The site on this bacterial GIY-YIG nuclease family protein poses a mixed chemical problem. Aromatic and leucine side chains offer greasy surface to cover, but they lie among glutamates, glutamines and backbone groups that need polar partners if a binder displaces their water. The binder here is a nanobody, and every change is made in its sequence. All structures and binding effects come from computer models, and experiments might tell a different story.

Target sequence: MPQHEYFVYIMASSTGTLYVGVTSNLEKRVVEHQQGLIEGFTKKYGCNKLIYFEQTSDVRSALEREKQIKNWRREKKQNLLKTLNPQWKDLSLEW

Starting nanobody: QVQLQESGGGLVQAGGSLRLSCAASGNISSSYYIGWYRQAPGKEREFVAAIFRRGGTNYADSVKGRFTISRDNAKNTVYLQMNSLKPEDTAVYYCASGSRNYWGQGTQVTVSS

Folding the sequences together gives this model.
Amino acid sequence: MPQHEYFVYIMASSTGTLYVGVTSNLEKRVVEHQQGLIEGFTKKYGCNKLIYFEQTSDVRSALEREKQIKNWRREKKQNLLKTLNPQWKDLSLEW
Amino acid sequence: QVQLQESGGGLVQAGGSLRLSCAASGNISSSYYIGWYRQAPGKEREFVAAIFRRGGTNYADSVKGRFTISRDNAKNTVYLQMNSLKPEDTAVYYCASGSRNYWGQGTQVTVSS
Repeated sequence: MPQHEYFVYIMASSTGTLYVGVTSNLEKRVVEHQQGLIEGFTKKYGCNKLIYFEQTSDVRSALEREKQIKNWRREKKQNLLKTLNPQWKDLSLEW
Repeated sequence: QVQLQESGGGLVQAGGSLRLSCAASGNISSSYYIGWYRQAPGKEREFVAAIFRRGGTNYADSVKGRFTISRDNAKNTVYLQMNSLKPEDTAVYYCASGSRNYWGQGTQVTVSS
């Protein structure tokens, strides 16, 4: 059982709108997005599909990584997706 | 500390086959995914294939239909079956777990024409 795991993740809408987040509990956070329980961007734009994630045991690394990815242009975020999920599958259906 | 050990590389003629293995020191079923990546001389590391905890798979377009990723939980090992090999598949192949901070030493695959 991992004791301290952090995830940087990307959600997408059906039209390709992207949201970058960080969490210590990926499964719970993704479900909360999908159920519309989190006010703001993902609810407004329907970003319900998990299209990328990475994990680390270091919270500072996770926070810096999330900030880094948030600042990228869309093309660079899409290149990151290609390193795991080139077909934009909903990865929450795979775990 | 999770360690991954690749094996199964070698020299093979074009059109041939190889099967790579990725043996993990920890329980691979605790990882959300395990993936194969490769790096040719002078090029950046690129995605090859991934297998997810429930068995779903993703492939780079360049290897679709030729490579198959699979997992044997009893042996704590992920495999990459590589068929119809081409010279452009020549590279060092690496496996990585979901953290992607832990890379094995890699295994060399060389495909001669």

Residues are numbered sequentially along each chain, without an antibody numbering scheme. At the start, the nanobody's Tyr32 and Tyr33 in CDR1 lie against the target's strand residue Phe53. CDR2 reaches target residues from Leu84 to Trp95, framework Tyr37 and Phe47 meet target Thr83, and CDR3 touches target Tyr52, Gln55 and Thr83. Each mutant is built from and compared with the incumbent, the best design so far.

## Mutant 1: Ser99

Ser99→Phe, in CDR3, is predicted to diminish binding. The serine only grazes target Gln55, whereas the ring rests on target Glu54. Meanwhile, binder Tyr33 loses its hydrogen bond to the backbone of target Phe53, and binder Arg100 loses those to target Tyr52 and Thr83. Accommodating the ring seems to cost more than its packing returns.

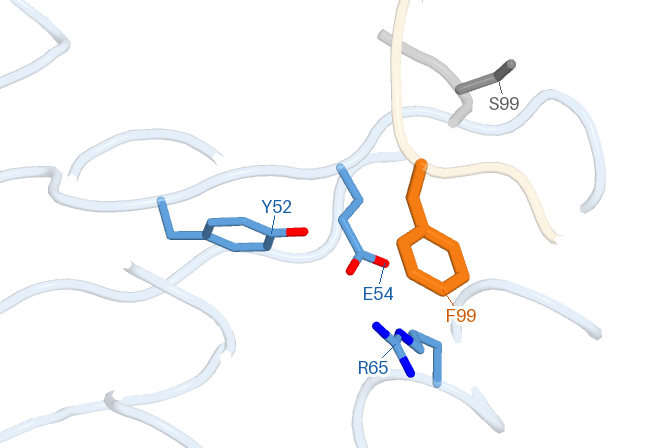
Ser99→Phe near target Tyr52, Glu54 and Arg65, with the old binder laid onto the new pose; the old side chain is gray, the new one orange and target residues blue. Here and below, any dashes link polar atoms that lie close in one sampled model; the description keeps to bonds found in a majority of the models.

## Mutant 2: Arg53

Arg53→Lys, in CDR2, leaves predicted binding about the same. The arginine forms a salt bridge with target Glu27, while lysine keeps the charge but finds no steady partner. Binder Arg100 also loses its hydrogen bond to target Tyr52. The salt bridge may be worth little, as is common for ion pairs competing with water. The incumbent stays.

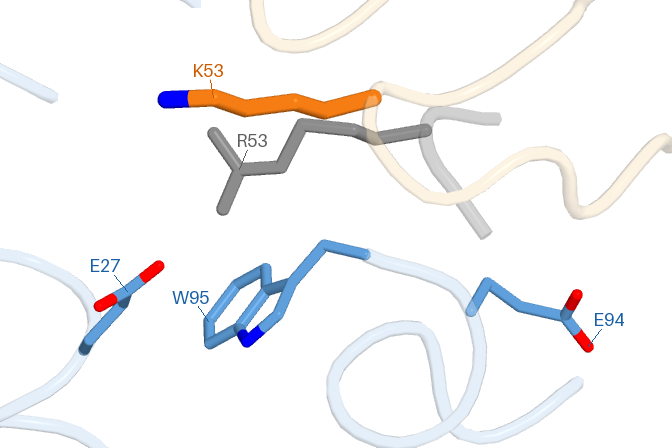
Arg53→Lys with target Glu27, Glu94 and Trp95.

## Mutant 3: Gly56 and Asn58

The calculation strongly disfavors Gly56→Arg + Asn58→His, both in CDR2, and cannot place the mutant reliably. Gly56 only brushes target Glu94, but Asn58 hydrogen-bonds to target Asn85, Lys89 and the Leu84 backbone. A histidine ring may not reproduce the amide's geometry, or arginine may crowd the loop; the pair does not separate these possibilities.

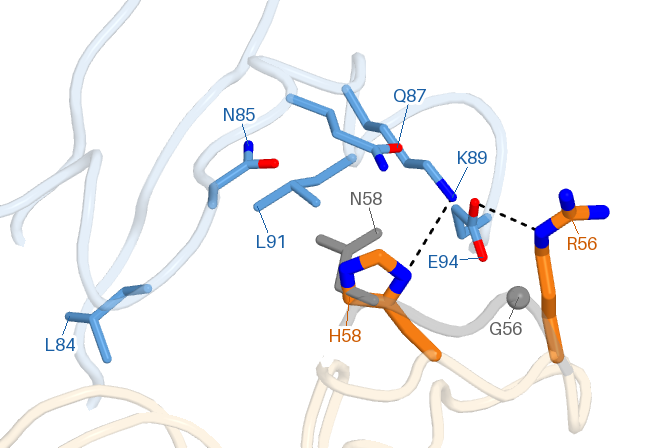
Gly56→Arg + Asn58→His with target Leu84, Asn85, Gln87, Lys89, Leu91 and Glu94.

## Mutant 4: Tyr32

Tyr32→His is computed to be unfavorable. Both rings pack against target Phe7, Phe53 and Trp95, but only tyrosine also touches and hydrogen-bonds to target Glu27. The shorter histidine probably cannot span both the aromatic patch and the carboxylate. Binder Arg100 loses its hydrogen bonds to target Tyr52 and Thr83 as well.

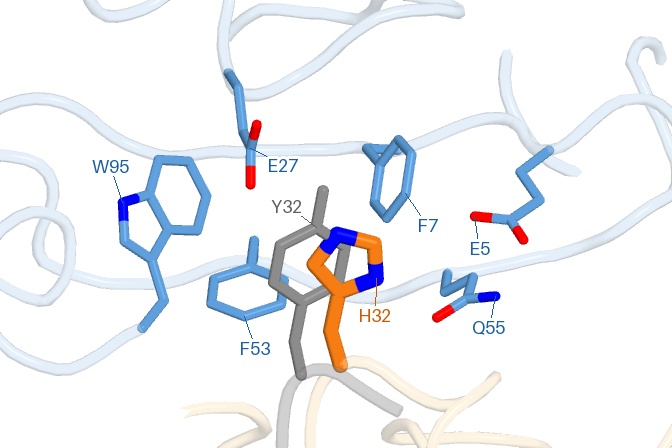
Tyr32→His with target Glu5, Phe7, Glu27, Phe53, Gln55 and Trp95.

## Mutant 5: Arg54 and Asn58

Arg54→Pro + Asn58→Leu is predicted to diminish binding sharply, and no dependable pose emerges. In the incumbent, Arg54 lies on target Trp95 and hydrogen-bonds to its backbone. Proline lacks that reach and constrains CDR2, while leucine approximates asparagine's shape without its polar groups. Either change could be responsible.

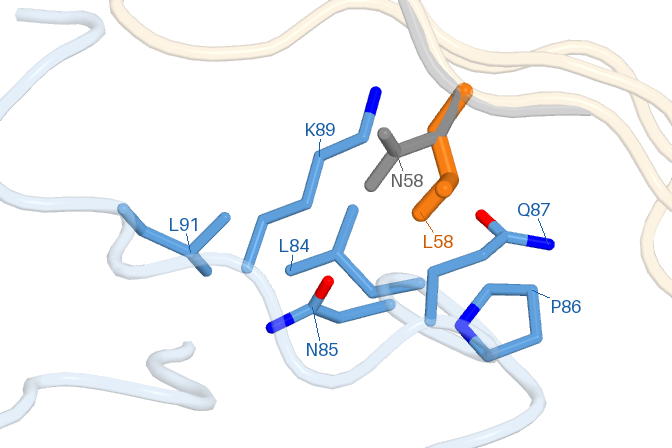
Asn58→Leu, with the mutant laid onto the earlier pose, near target Leu84, Asn85, Pro86, Gln87, Lys89 and Leu91.

## Mutant 6: Gly98

Gly98→Ser, in CDR3, is predicted to boost binding. Glycine meets target Gln55 through a backbone-to-backbone hydrogen bond. Serine preserves this, adds packing and a further hydrogen bond to the same glutamine, and binder Arg100 gains a bond to the target Thr83 backbone. A side chain here plausibly fills unused space and steadies the loop. This mutant becomes the incumbent.

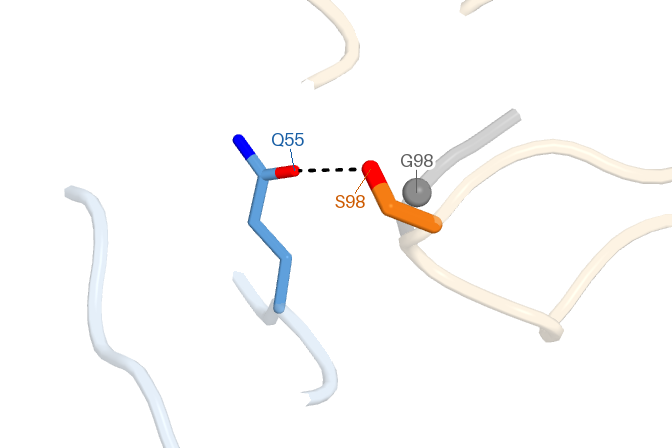
Gly98→Ser beside target Gln55.

## Mutant 7: Ser31 and Tyr33

Ser31→Val + Tyr33→Thr, both in CDR1, is computed to be highly unfavorable. Valine, like serine, scarcely reaches target Gln55. Threonine still touches target Phe53 but gives up tyrosine's hydrogen bond to that backbone and its packing on target Leu84. Binder Arg100 also loses its bonds to target Thr83. The contacts point toward the missing tyrosine, although neither change is tested alone.

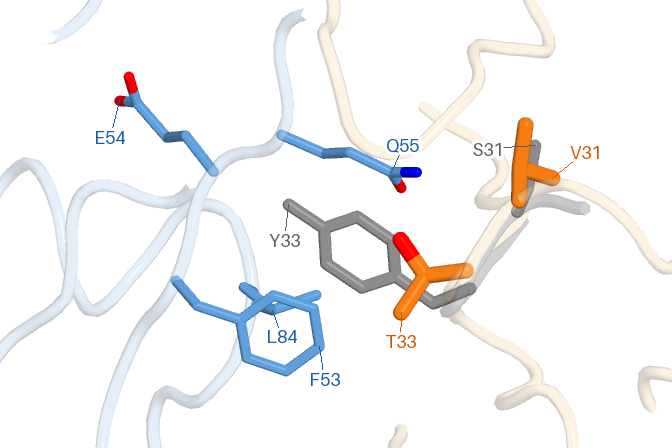
Ser31→Val + Tyr33→Thr with target Phe53, Glu54, Gln55 and Leu84.

## Mutant 8: Tyr32 and Tyr33

Tyr32→Phe + Tyr33→His is heavily disfavored by the calculation, which yields no trustworthy complex. Both positions remain aromatic, but they lose the hydroxyls suited to bonding with target Glu27 and the target Phe53 backbone. Rings alone may be insufficient here, though the smaller histidine could also pack less well.

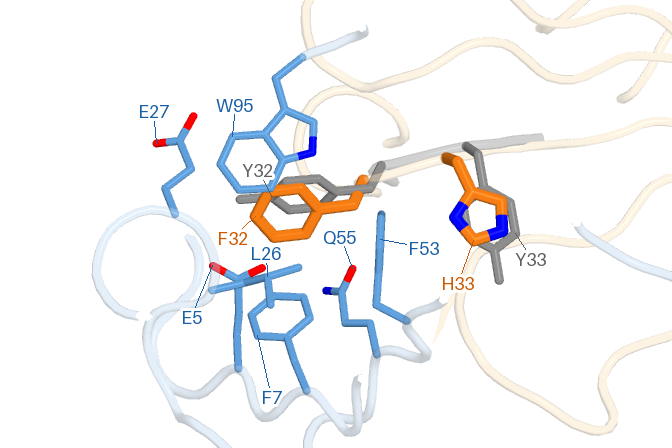
Tyr32→Phe + Tyr33→His with target Glu5, Phe7, Leu26, Glu27, Phe53, Gln55 and Trp95.

## Mutant 9: Tyr33

Tyr33→Arg is predicted to diminish binding. Arginine still packs on target Phe53, but its hydrogen bond goes to the backbone of target Leu84 instead, and the pose shifts. New contacts appear, including a salt bridge from binder Arg53 to target Glu5. However, binder Phe52 and Asn58 lose contacts with target Leu84, and binder Thr57 loses its backbone bond to target Lys89. Tyrosine apparently helps keep the whole interface in register.

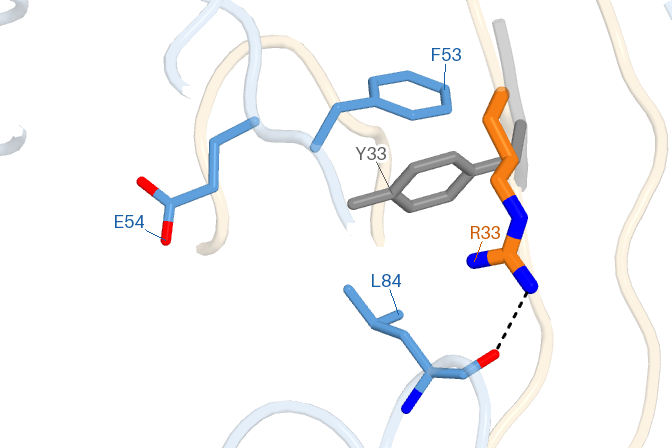
Tyr33→Arg with target Phe53, Glu54 and Leu84.

## Mutant 10: Tyr33 and Phe52

For Tyr33→Gly + Phe52→Leu, the computed effect is very unfavorable, with no credible pose. Phe52, in CDR2, normally packs against target Leu84, Leu91 and Glu94, and Tyr33 shares the Leu84 contact. Deleting one side chain and shrinking the other probably hollows out this hydrophobic cluster, but the blame cannot be divided.

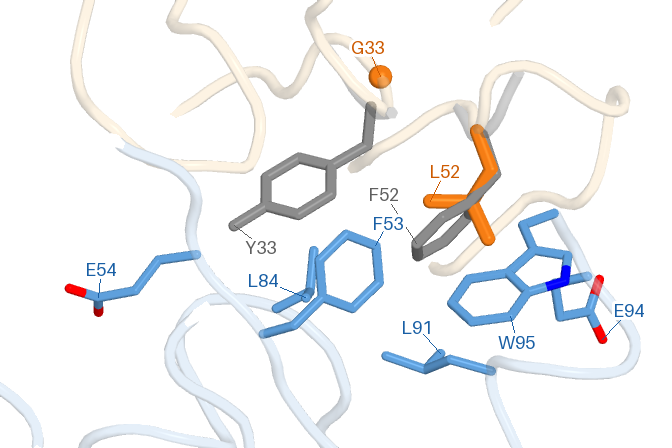
Tyr33→Gly + Phe52→Leu, with the mutant laid onto the earlier pose, near target Phe53, Glu54, Leu84, Leu91, Glu94 and Trp95.

## Mutant 11: Ser31

The calculation disfavors Ser31→Asp. Serine's faint contact with target Gln55 disappears, and binder Arg100 loses its packing on target Tyr52 and its bond to the target Thr83 backbone. An unpartnered carboxylate may be unwelcome at this spot, but the local contacts do not explain the effect on CDR3.

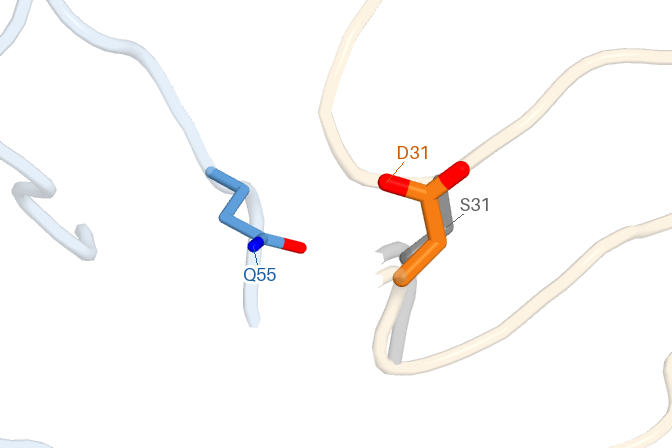
Ser31→Asp beside target Gln55.

## Mutant 12: Ser31 and Tyr32

Ser31→Tyr + Tyr32→Phe is computed to be unfavorable. The new tyrosine makes no lasting target contact. Phenylalanine preserves the packing on target Phe7, Glu27, Phe53 and Trp95 but cannot hydrogen-bond to Glu27, and binder Arg100 loses the same contacts as in the previous mutant. The result fits a useful Tyr32 hydroxyl, though bulk at position 31 could also contribute.

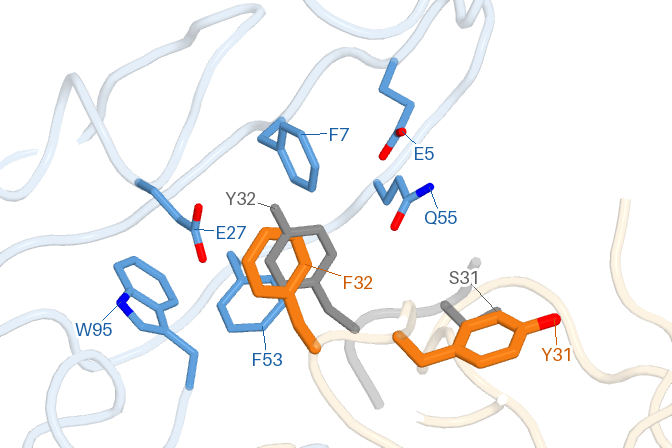
Ser31→Tyr + Tyr32→Phe with target Glu5, Phe7, Glu27, Phe53, Gln55 and Trp95.

## Mutant 13: Ser31 and Ser98

Ser31→Thr + Ser98→Ala is favored by the calculation. Threonine stays at the fringe of target Gln55, much as serine does. Alanine keeps the backbone pairing with Gln55 but drops serine's additional bond and packing. These contacts do not account for the gain, and neither change can take the credit, but the Ser98 hydroxyl is evidently dispensable. Both changes enter the incumbent.

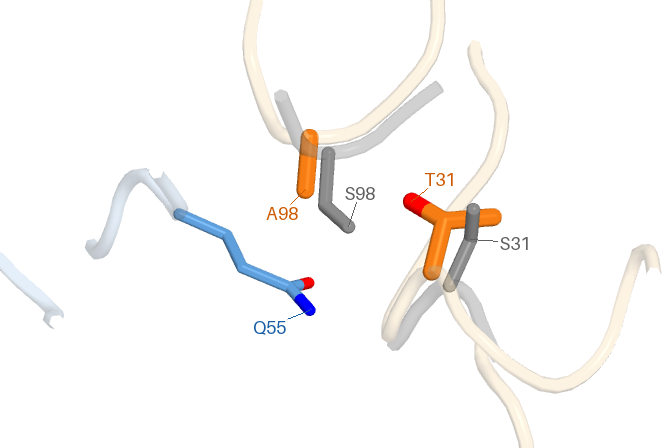
Ser31→Thr + Ser98→Ala beside target Gln55.

## Mutant 14: Gly56

Gly56→Tyr is predicted to diminish binding. Where glycine hardly touches the target, tyrosine packs on target Lys89 and Glu94 and hydrogen-bonds to the lysine. In exchange, binder Thr57 and Asn58 lose contacts with Lys89, and binder Phe52 leaves Glu94. The ring appears to compete with its neighbors for partners they already engage.

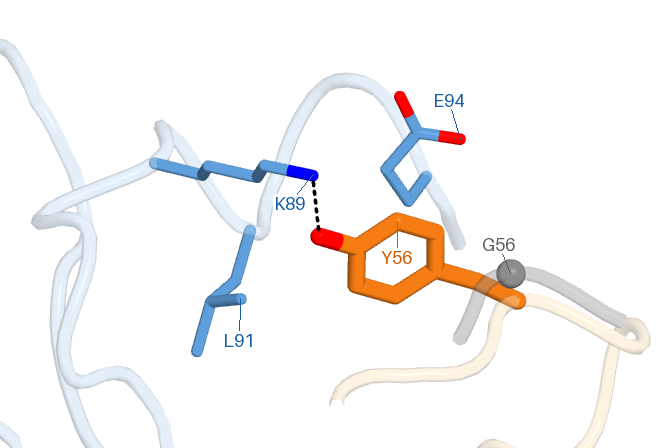
Gly56→Tyr with target Lys89, Leu91 and Glu94.

## Mutant 15: Phe52

Phe52→Trp is strongly disfavored by the calculation. The larger ring reaches target Trp95 and hydrogen-bonds to the target Glu94 backbone, but leaves target Leu84 as the pose shifts. Although binder Tyr32 and Tyr37 gain contacts, binder Tyr33 loses its bond to the target Phe53 backbone, and framework Phe47 lifts off target Thr83 and Leu84. Tryptophan seems too large for the original fit.

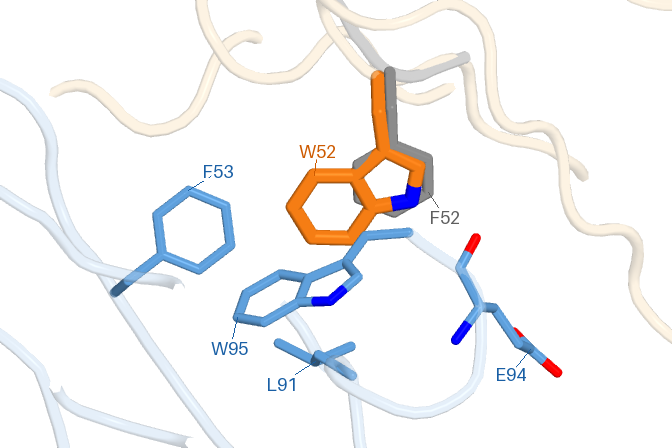
Phe52→Trp, with the old binder laid onto the new pose, near target Phe53, Leu91, Glu94 and Trp95.

## Mutant 16: Ser99

Ser99→Phe, now alongside Thr31 and Ala98, is predicted to diminish binding greatly. Serine again only skims target Gln55, but this time the mutant has no reliable pose to inspect. The result reinforces the inference that a bulky ring fits poorly in this part of CDR3.

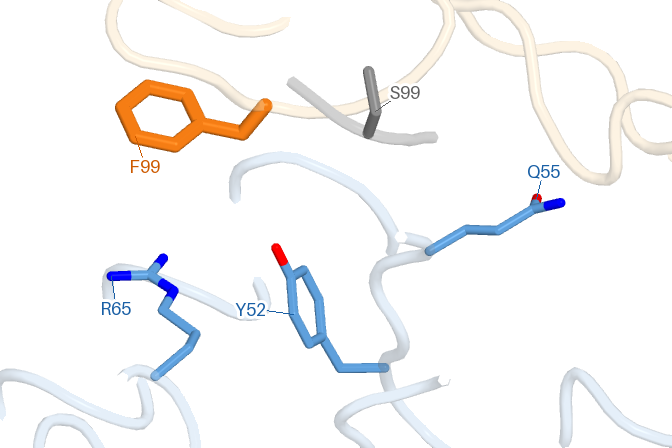
Ser99→Phe, with the mutant laid onto the earlier pose, near target Tyr52, Gln55 and Arg65.

## Mutant 17: Ala98

Ala98→Glu is computed to be favorable. Glutamate retains the backbone pairing with target Gln55 and packs against both that residue and target Phe53, while binder Ser99 gains a hydrogen bond to Gln55. This comes despite lost backbone bonds from binder Ser30 and Tyr32 to Gln55, and from binder Tyr59 to target Gln87. With no salt bridge appearing, the benefit may come from the side chain's reach more than its charge. The mutant becomes the incumbent.

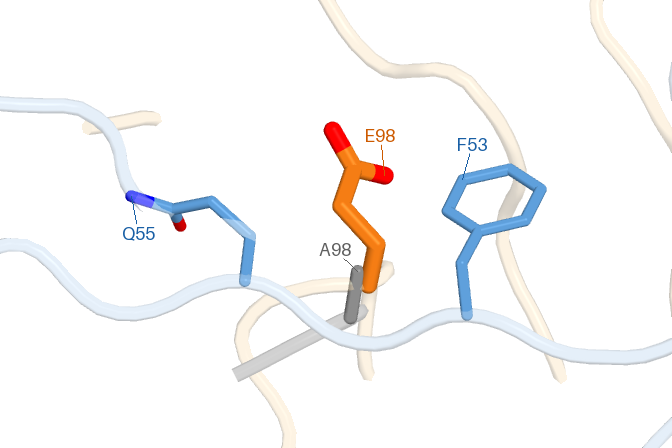
Ala98→Glu with target Phe53 and Gln55.

## What the predictions favor

The best design overall carries Ser31→Thr + Gly98→Glu relative to the start. It is predicted to bind far better than the starting nanobody, with a confidently modelled interface.

Final nanobody: QVQLQESGGGLVQAGGSLRLSCAASGNISSTYYIGWYRQAPGKEREFVAAIFRRGGTNYADSVKGRFTISRDNAKNTVYLQMNSLKPEDTAVYYCASESRNYWGQGTQVTVSS

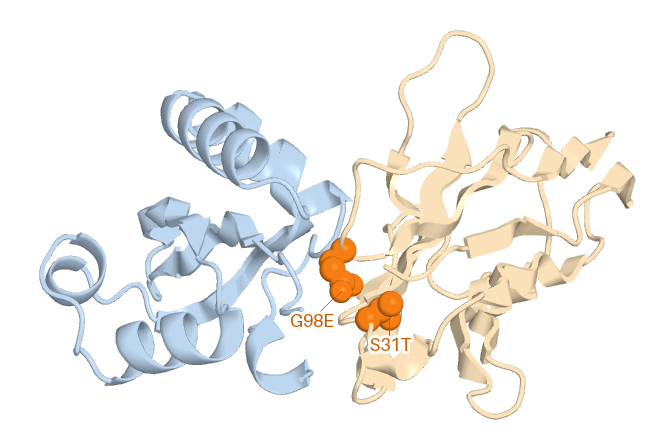
The final complex, with the target pale blue, the binder pale orange and side chains that differ from the start as orange spheres.

The predictions favor an aromatic core of closely matched size. Binder Tyr32 covers target Phe7, Phe53 and Trp95 while bonding to Glu27. Binder Tyr33 bridges target Phe53 and Leu84, and binder Phe52 fits against target Leu84 and Leu91. Framework Tyr37 and Phe47 support this core, though neither is varied.

Around it, the models suggest keeping the polar contacts of binder Asn58 with the target's Leu84–Lys89 loop and binder Arg54 near target Trp95, although both are changed only in pairs. Binder Arg100 loses contacts with target Tyr52 or Thr83 in several disfavored mutants, whereas the Arg53 salt bridge looks expendable.

The room for predicted improvement lies mainly at binder position 98, where glutamate keeps the backbone pairing with target Gln55 and extends to target Phe53. Position 31 appears to suit a small, neutral, polar residue. Avoid aspartate there, bulky rings at 56 and 99, and tryptophan at 52: on this surface, a new contact tends to be disfavored when it displaces those already in place.